# A helical minibinder on the surface of FlgC

The binder covers a mostly helical surface of FlgC, a flagellar basal-body rod protein from Planctomycetota. Two stretches of the target chain, far apart in sequence, form a patch rich in methionine, alanine and leucine, with charged and polar side chains among and around them. The 73-residue minibinder meets this patch mainly with its first and third helices. All structures and outcomes described here are model predictions, and none comes from an experiment.

Target sequence: MDPIEISAAGLRAQRARMDLIAANLANGDTTSARTEVRDGEVRHVPFRRKLAVLLEGAGGLPVVTVVEDRSEFRAESRPGHPHASAAGTVLFPNVDPMVEMVDMMAASRAYEANLTAVEVAKSMHQSALRILG

Starting binder sequence: MSEEEKREREMVERILEFVELVLKFKESPGDRKERLEEMSEVVEELEELGLPSMKKIIESLKILVEKLKEELE

The predicted pose of the binder on its target:
């Protein structure tokens, strides 16, 4: 396995993770990400928190897969809200901004580690070329 | 190090700074307006880096800053 390719895959994985965390933060109050019609009533389904999962793909290379956090939405009584149900209840995303901030720090530091790994791998490659040339 | 790699390292530093500002905003209510101004400056610095791969992240951070401004009011 080429060390540069491994580190580049790591960069892509952490970028995807950072994108999802940022989207979770931006959508923390998105009370309607889609609508459903059930029994003749329009229901608003809020944004659901997304997670990046690193799985082993074909050939052993890592693949980033997006999964949804299955925890419950937060329900609040807000009659008059445009997305309220007939009972006056609004569903809010299952996003905790503090959790997302901690995850963003971790993803950013992992991204930085992969940048350093790419730099080291390139330096070793250049040294090998000088010896051979 | 390539020019793009230099900008990516700067991007990491700015994101870590942004995260710290958000945490301070949530924990220290007395200085929230100042923290929001600092957050906005960091987002502008991120945008000025000109990294195409960061477009989605930057847009999401702008949305977060606007939501935090609404909370303050």
């Amino acid at each position: 396995m080429d060390p540069i390719e491994i580190s580049a895959a790591g960069l892509r994985a952490q970028r995807a993770r950072m994108d999802l965390i940022a989207a979770n933060l931006a959508n923390g109050d998105t009370t309607s990400a889609r609508t459903e019609v059930r029994d003749g009533e329009v229901r608003h389904v809020p944004f659901r928190r997304k997670l990046a999962v690193l799985l082993e793909g074909a050939g052993g290379l890592p693949v980033v897969t997006v999964v949804e956090d299955r925890s419950e939405f937060r329900a609040e009584s807000r009659p008059g809200h445009p997305h309220a149900s007939a009972a006056g209840t609004v569903l809010f995303p299952n996003v905790d901004p503090m959790v997302e901030m901690v995850d963003m720090m971790a993803a950013s530091r992992a991204y930085e580690a992969n940048l350093t790994a790419v730099e080291v791998a390139k330096s070793m490659h250049q040294s090998a070329l000088r010896i051979l040339g | 190090m390539s020019e793009e790699e230099k900008r990516e390292r700067e991007m990491v530093e700015r994101i870590l700074e942004f995260v710290e500002l958000v945490l301070k905003f949530k924990e220290s209510p007395g200085d929230r307006k100042e923290r929001l101004e600092e957050m906005s400056e960091v987002v502008e610095e991120l945008e000025e880096l000109g990294l195409p791969s960061m477009k989605k992240i930057i847009e999401s951070l702008k949305i977060l800053v606007e939501k935090l401004k609404e909370e303050l009011e």

Each trial makes a mutation in the working design, meaning the best design so far, and is judged against it.

## The first helix and the helix 3 edge

The first trial, R9E, reverses a charge on helix 1. Binder Arg9 lies against target Leu115 and forms a salt bridge with target Glu119. The variant underperforms in silico and is set aside. Glu9 puts a negative charge near Glu119, so the likely cause is an attraction turned into a repulsion, compounded by the lost contact with the leucine.

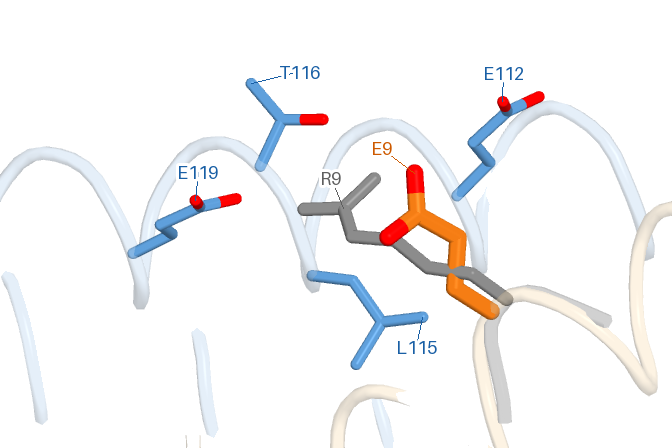
R9E is shown with the old side chain in gray, the new one in orange, and target Glu112, Leu115, Thr116 and Glu119 in blue. Only one of the repeated predictions is pictured each time, with dashes for its possible hydrogen bonds; the text follows the consensus of the predictions, so the two can differ.

M11Y places an aromatic ring where binder Met11 rests on target Tyr111. In silico, it underperforms the working design, and methionine stays. Tyr11 gives up Tyr111 and only grazes target Met18, while binder Met54 gains a contact with target Arg15. The rigid ring probably cannot settle where the flexible methionine does.

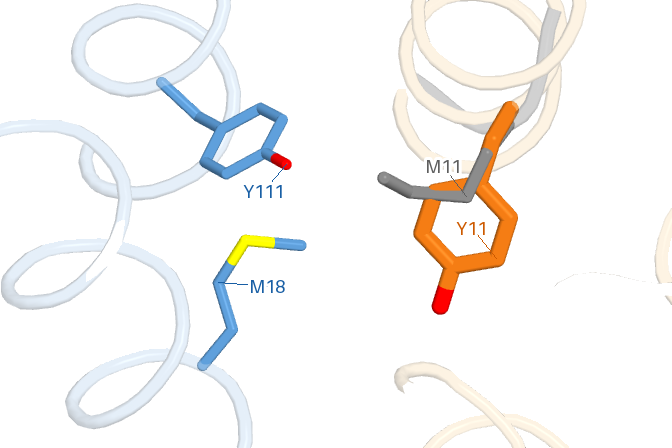
M11Y is shown beside target Met18 and Tyr111.

On helix 3, binder Ile57 sits against target Met18 and Ala22, and I57Y exchanges it for tyrosine. This mutation underperforms by a wide margin in silico and is dropped. The variant has no reliably predicted placement on the target, so its contacts cannot be read. One plausible explanation is that the ring is too bulky for the space between the helices.

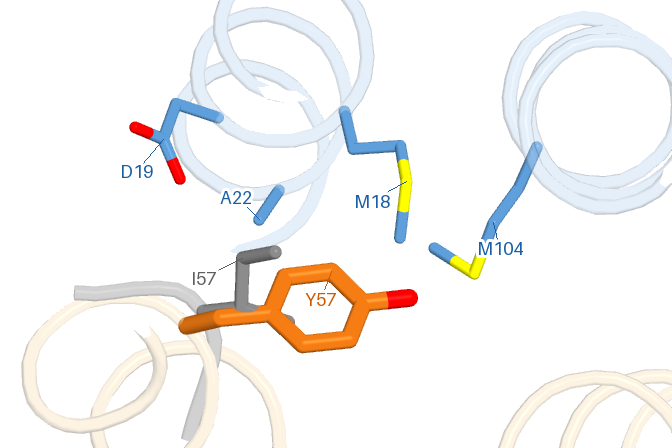
I57Y appears among target Met18, Asp19, Ala22 and Met104.

K56R alters the neighboring binder Lys56, which has no consistent partner on the target. The variant performs about the same in silico, so lysine is retained. Arg56 just brushes target Asp19, and binder Ile57 loses its contact with target Ala22. Although the charges are complementary, so marginal an encounter seems to add little.

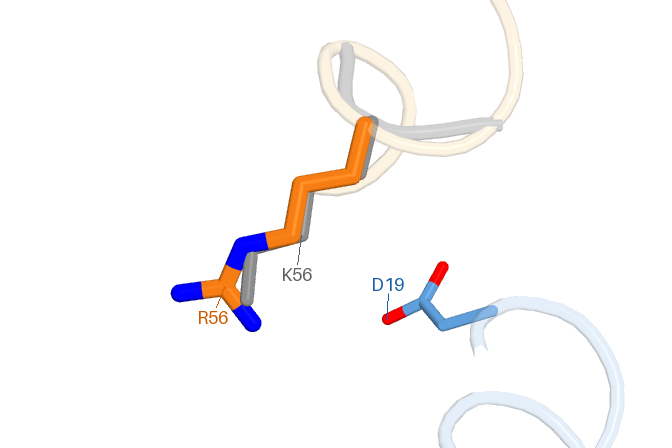
K56R is shown with target Asp19.

## Around target Tyr111

V12A trims binder Val12, which nestles among target Ser108, Tyr111 and Glu112. The shortened variant underperforms severely in silico and is not kept. No dependable arrangement of the complex emerges. Valine's branched side chain probably fills a hollow that alanine's lone methyl group would leave partly empty.

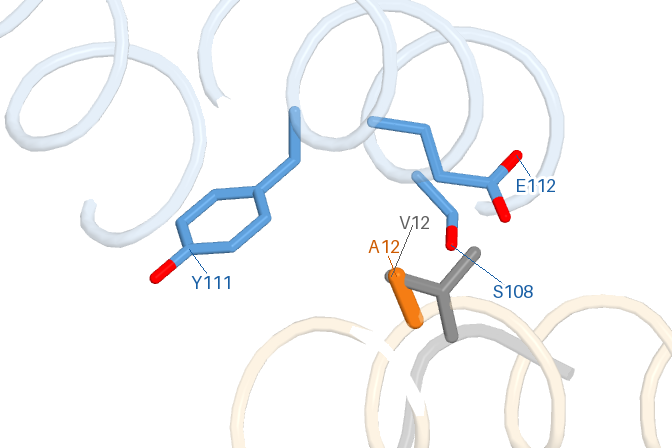
V12A is shown against target Ser108, Tyr111 and Glu112.

Binder Glu8 forms a salt bridge with target Arg15, hydrogen-bonds to target Tyr111 and touches target Leu115. E8Q removes its charge while preserving its shape. The result underperforms in silico, leaving the working design unchanged. Gln8 keeps only the Leu115 contact. Elsewhere, binder Glu5 comes near the like-charged target Glu119, binder Ile57 leaves target Met18, and binder Lys67 reaches target Asp29. The lost polar interactions are the likeliest cause, though these distant shifts may contribute.

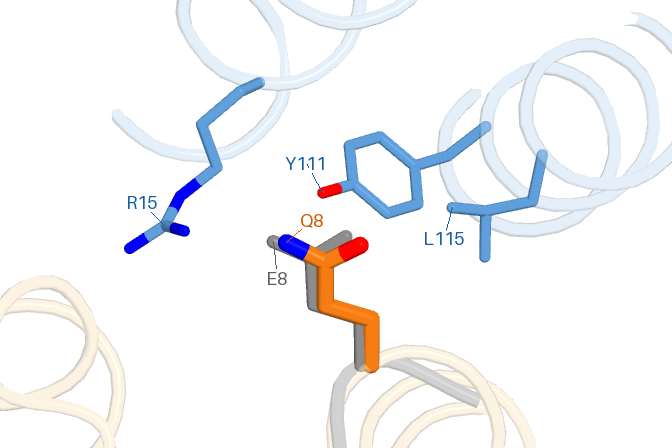
E8Q appears with target Arg15, Tyr111 and Leu115.

## Helix 3 along target Met18 to Leu25

L64V shortens binder Leu64, which makes only glancing contact with target Leu25 and Met101. In silico the two designs are about level, and leucine remains. Val64 rests more definitely against Leu25 without any evident benefit, which suggests that this position accommodates either aliphatic side chain.

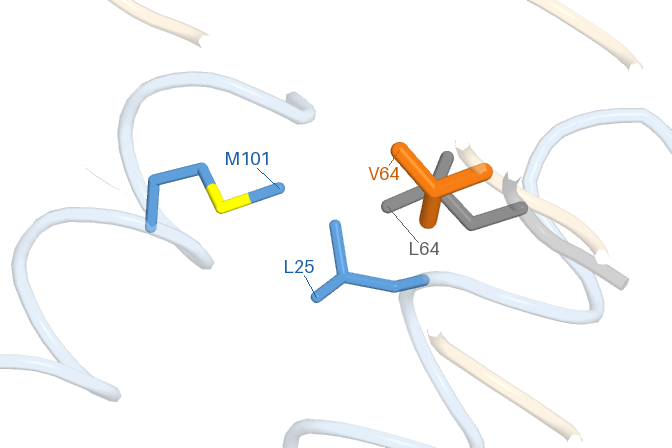
L64V is shown near target Leu25 and Met101.

I57M replaces the branched binder Ile57, in contact with target Met18 and Ala22, with a longer, unbranched side chain. It outperforms the starting sequence in silico and becomes the working design. Met57 lies against Met18 but no longer against Ala22, so the contacts alone do not explain the gain. Methionine's flexibility may let it fit the surface with less strain.

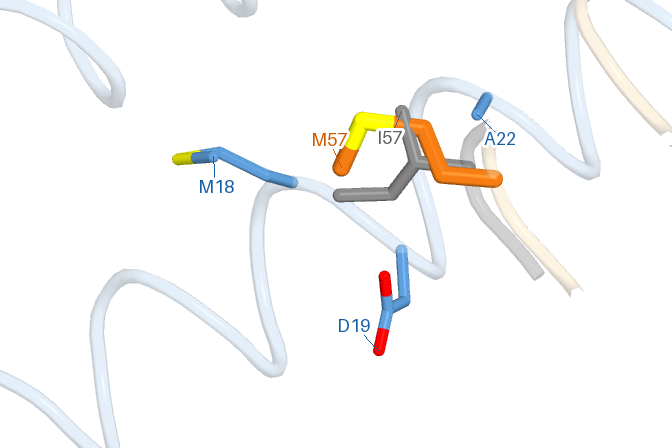
I57M is drawn with target Met18, Asp19 and Ala22.

M57H then puts an imidazole ring in place of binder Met57 and its contact with target Met18. The histidine variant greatly underperforms in silico, and Met57 is kept. The prediction cannot place this binder with confidence. Taken with the tyrosine trial, the result suggests that the site suits nonpolar side chains without rings, and that rigid, partly polar rings fit poorly.

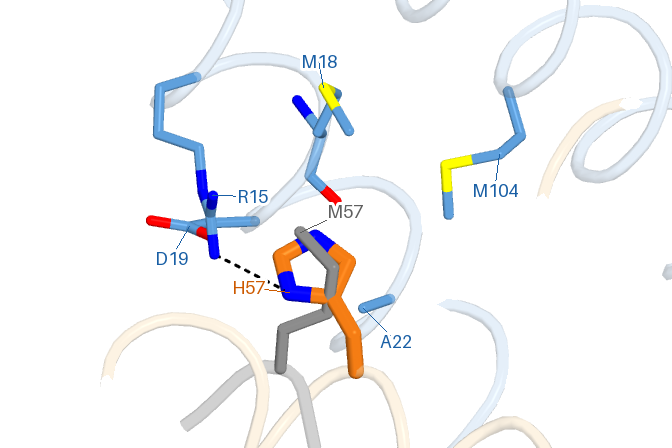
M57H is shown amid target Arg15, Met18, Asp19, Ala22 and Met104.

## The middle of helix 1

V12A is tried again, now alongside Met57, in a design where binder Val12 touches target Ser108 and Glu112. It underperforms in silico, though less heavily than before, and valine stays. This time the complex is defined: Ala12 makes a backbone hydrogen bond to Ser108 and still touches Glu112, while binder Glu8 gains a salt bridge with target Arg15 and a contact with target Tyr111. These additions apparently fail to make up for valine's bulk. The cost of a mutation can thus depend on the rest of the interface.

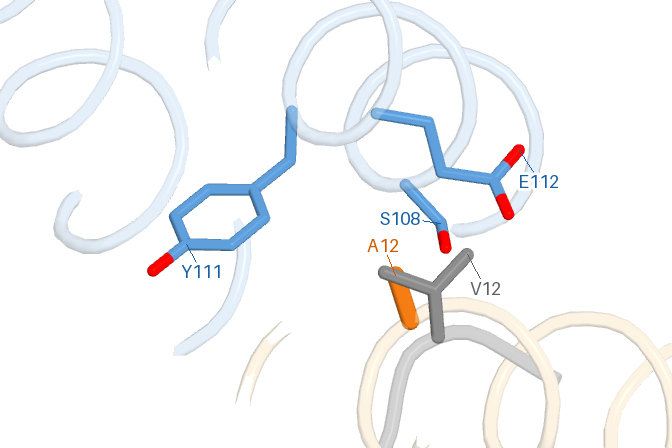
V12A is drawn beside target Ser108, Tyr111 and Glu112.

One helical turn along, binder Ile15 leans on target Met104, and I15D substitutes a short, charged side chain. In silico the variant underperforms drastically and is discarded. It yields no trustworthy docked structure. A carboxylate pressed against methionine would have to shed water without gaining a polar partner, which probably accounts for the penalty.

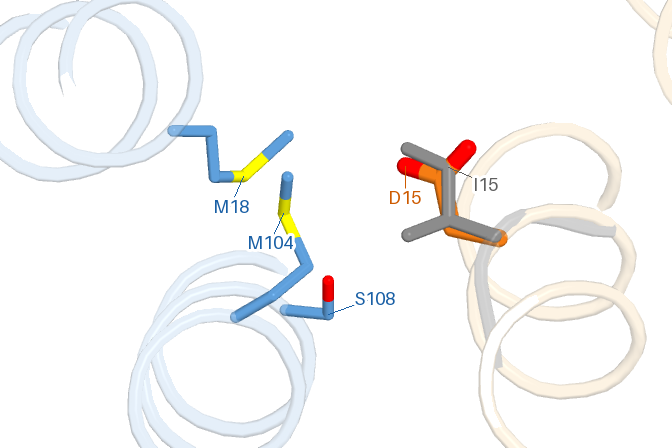
I15D, laid onto the earlier design's pose, is shown with target Met18, Met104 and Ser108.

## Helix 3 and the loop before it

S60D introduces aspartate at binder Ser60, which touches target Ala22. The mutation outperforms the working design in silico and is carried forward with Met57. Asp60 keeps Ala22 and extends to target Ala23 and Ala26. No salt bridge appears, so the gain plausibly comes from covering more of this flat alanine patch, whose small side chains may leave the carboxylate within reach of water.

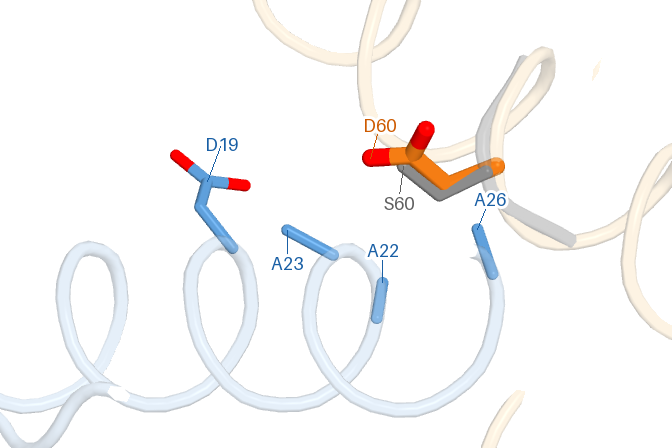
S60D appears with target Asp19, Ala22, Ala23 and Ala26.

In the loop before helix 3, binder Ser53 hydrogen-bonds to target Arg15 through both backbone and side chain. S53D makes this residue acidic. The variant outperforms in silico, and Asp53 joins Met57 and Asp60 in the working design. Only the backbone hydrogen bond persists, and binder Lys26 loses touch with target Met98, so the contacts offer no direct explanation. Longer-range attraction to Arg15 may help, as may aspartate's tendency to stabilize the start of a helix.

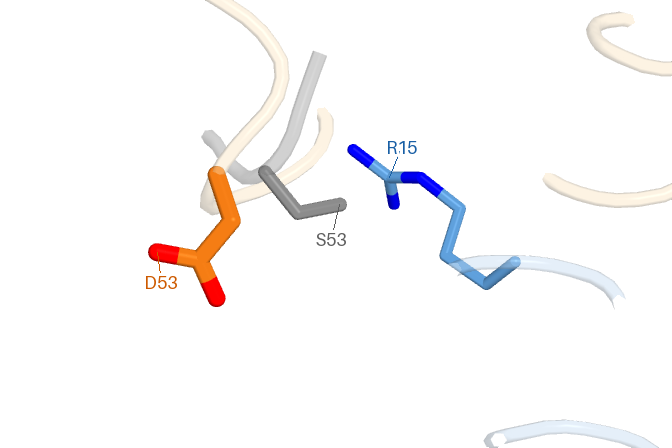
S53D is shown next to target Arg15.

I63V removes a carbon from binder Ile63, which rests on target Ala26. Performance in silico is essentially unchanged, and isoleucine is retained. Val63 still reaches Ala26, suggesting that the extra carbon matters little to this contact.

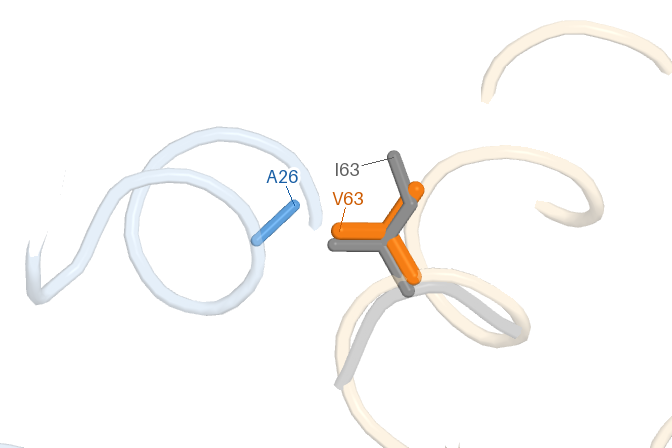
I63V is drawn with target Ala26.

## Around target Met18

I15T replaces binder Ile15, still against target Met104, with a smaller residue bearing a hydroxyl group. It roughly matches the working design in silico and is not adopted. Thr15 touches both Met104 and target Met18. Binder Met11 also reaches Met18, while binder Met57 trades target Asp19 for Met104. Threonine is uncharged and branched like isoleucine, which may explain why it is tolerated where aspartate is not.

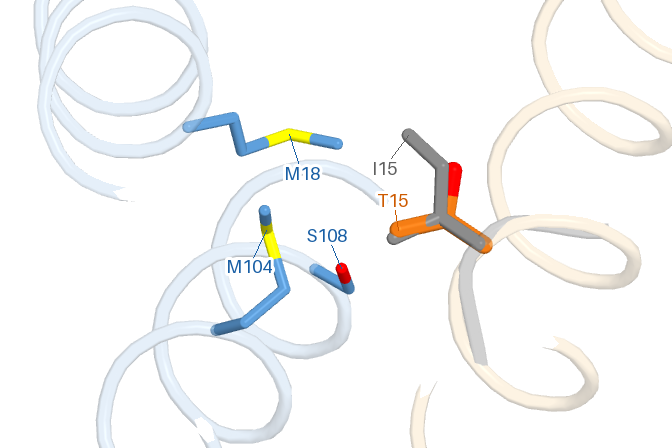
I15T appears beside target Met18, Met104 and Ser108.

M54W installs a large indole ring at binder Met54, which only skims target Arg15. The variant neither outperforms nor underperforms appreciably in silico, so methionine stays. Trp54 spreads over target Arg15, Met18 and Tyr111, while binder Ile15 gains target Met18 and binder Lys26 regains target Met98. However, binder Glu8, Met11 and Met57 lose target Leu115, Tyr111 and Asp19, respectively, and binder Glu13 approaches the like-charged target Glu112. The gains and losses appear to cancel.

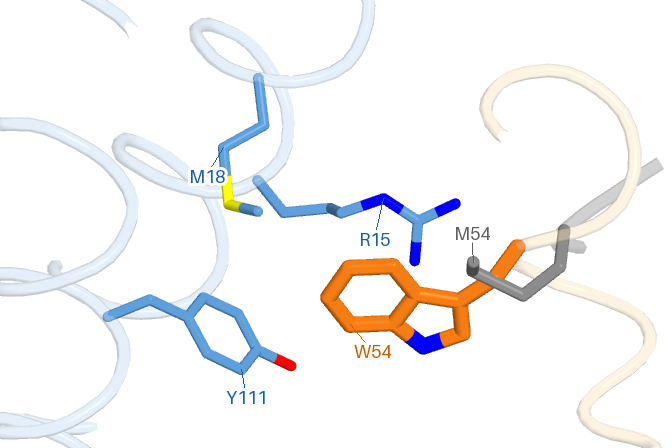
M54W is shown with target Arg15, Met18 and Tyr111.

## The interface as a whole

The best design overall carries S53D+I57M+S60D, and it far outperforms the starting design in silico, with a confidently predicted interface. All three mutations lie in helix 3 or the loop leading into it.

Final binder sequence: MSEEEKREREMVERILEFVELVLKFKESPGDRKERLEEMSEVVEELEELGLPDMKKMIEDLKILVEKLKEELE

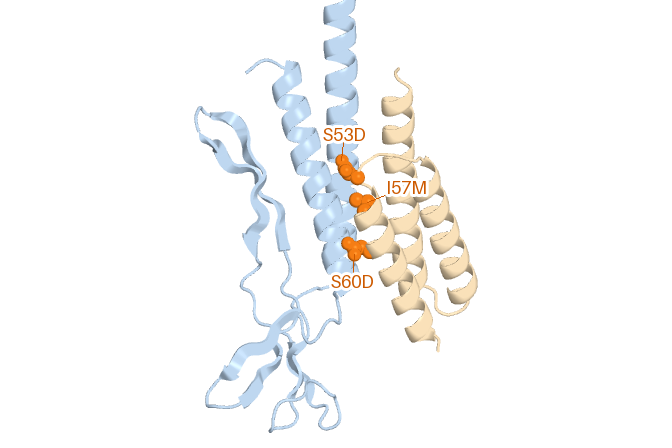
The final complex is shown with the target in pale blue, the binder in pale orange, and the side chains of S53D+I57M+S60D as orange spheres.

On helix 1, the predictions favor a nonpolar ridge with matched charges at its end. Binder position 12 does better with valine than alanine against target Ser108, Tyr111 and Glu112. Position 15 accepts isoleucine or threonine against target Met104, and position 11 prefers methionine to tyrosine. Binder Leu16, Val19, Val22 and Leu23 continue the ridge over target Met98, Met101, Met104 and Met105, although no trial tests them. Binder Arg9 is favored opposite target Glu119. Glutamate is preferred to glutamine at binder position 8, even though its salt bridge is absent from the final model.

In and before helix 3, the predictions favor aspartate at binder position 53 near target Arg15, flexible methionine at 57 against target Met18, and aspartate at 60 across the target's alanine patch. Binder positions 54, 56, 63 and 64 tolerate the substitutions tried. The changes to avoid are rings at binder position 57, a negative charge at 9 or 15, and loss of bulk at 12. Added contacts alone do not ensure stronger predicted binding, since a larger side chain can displace interactions that its neighbors already make.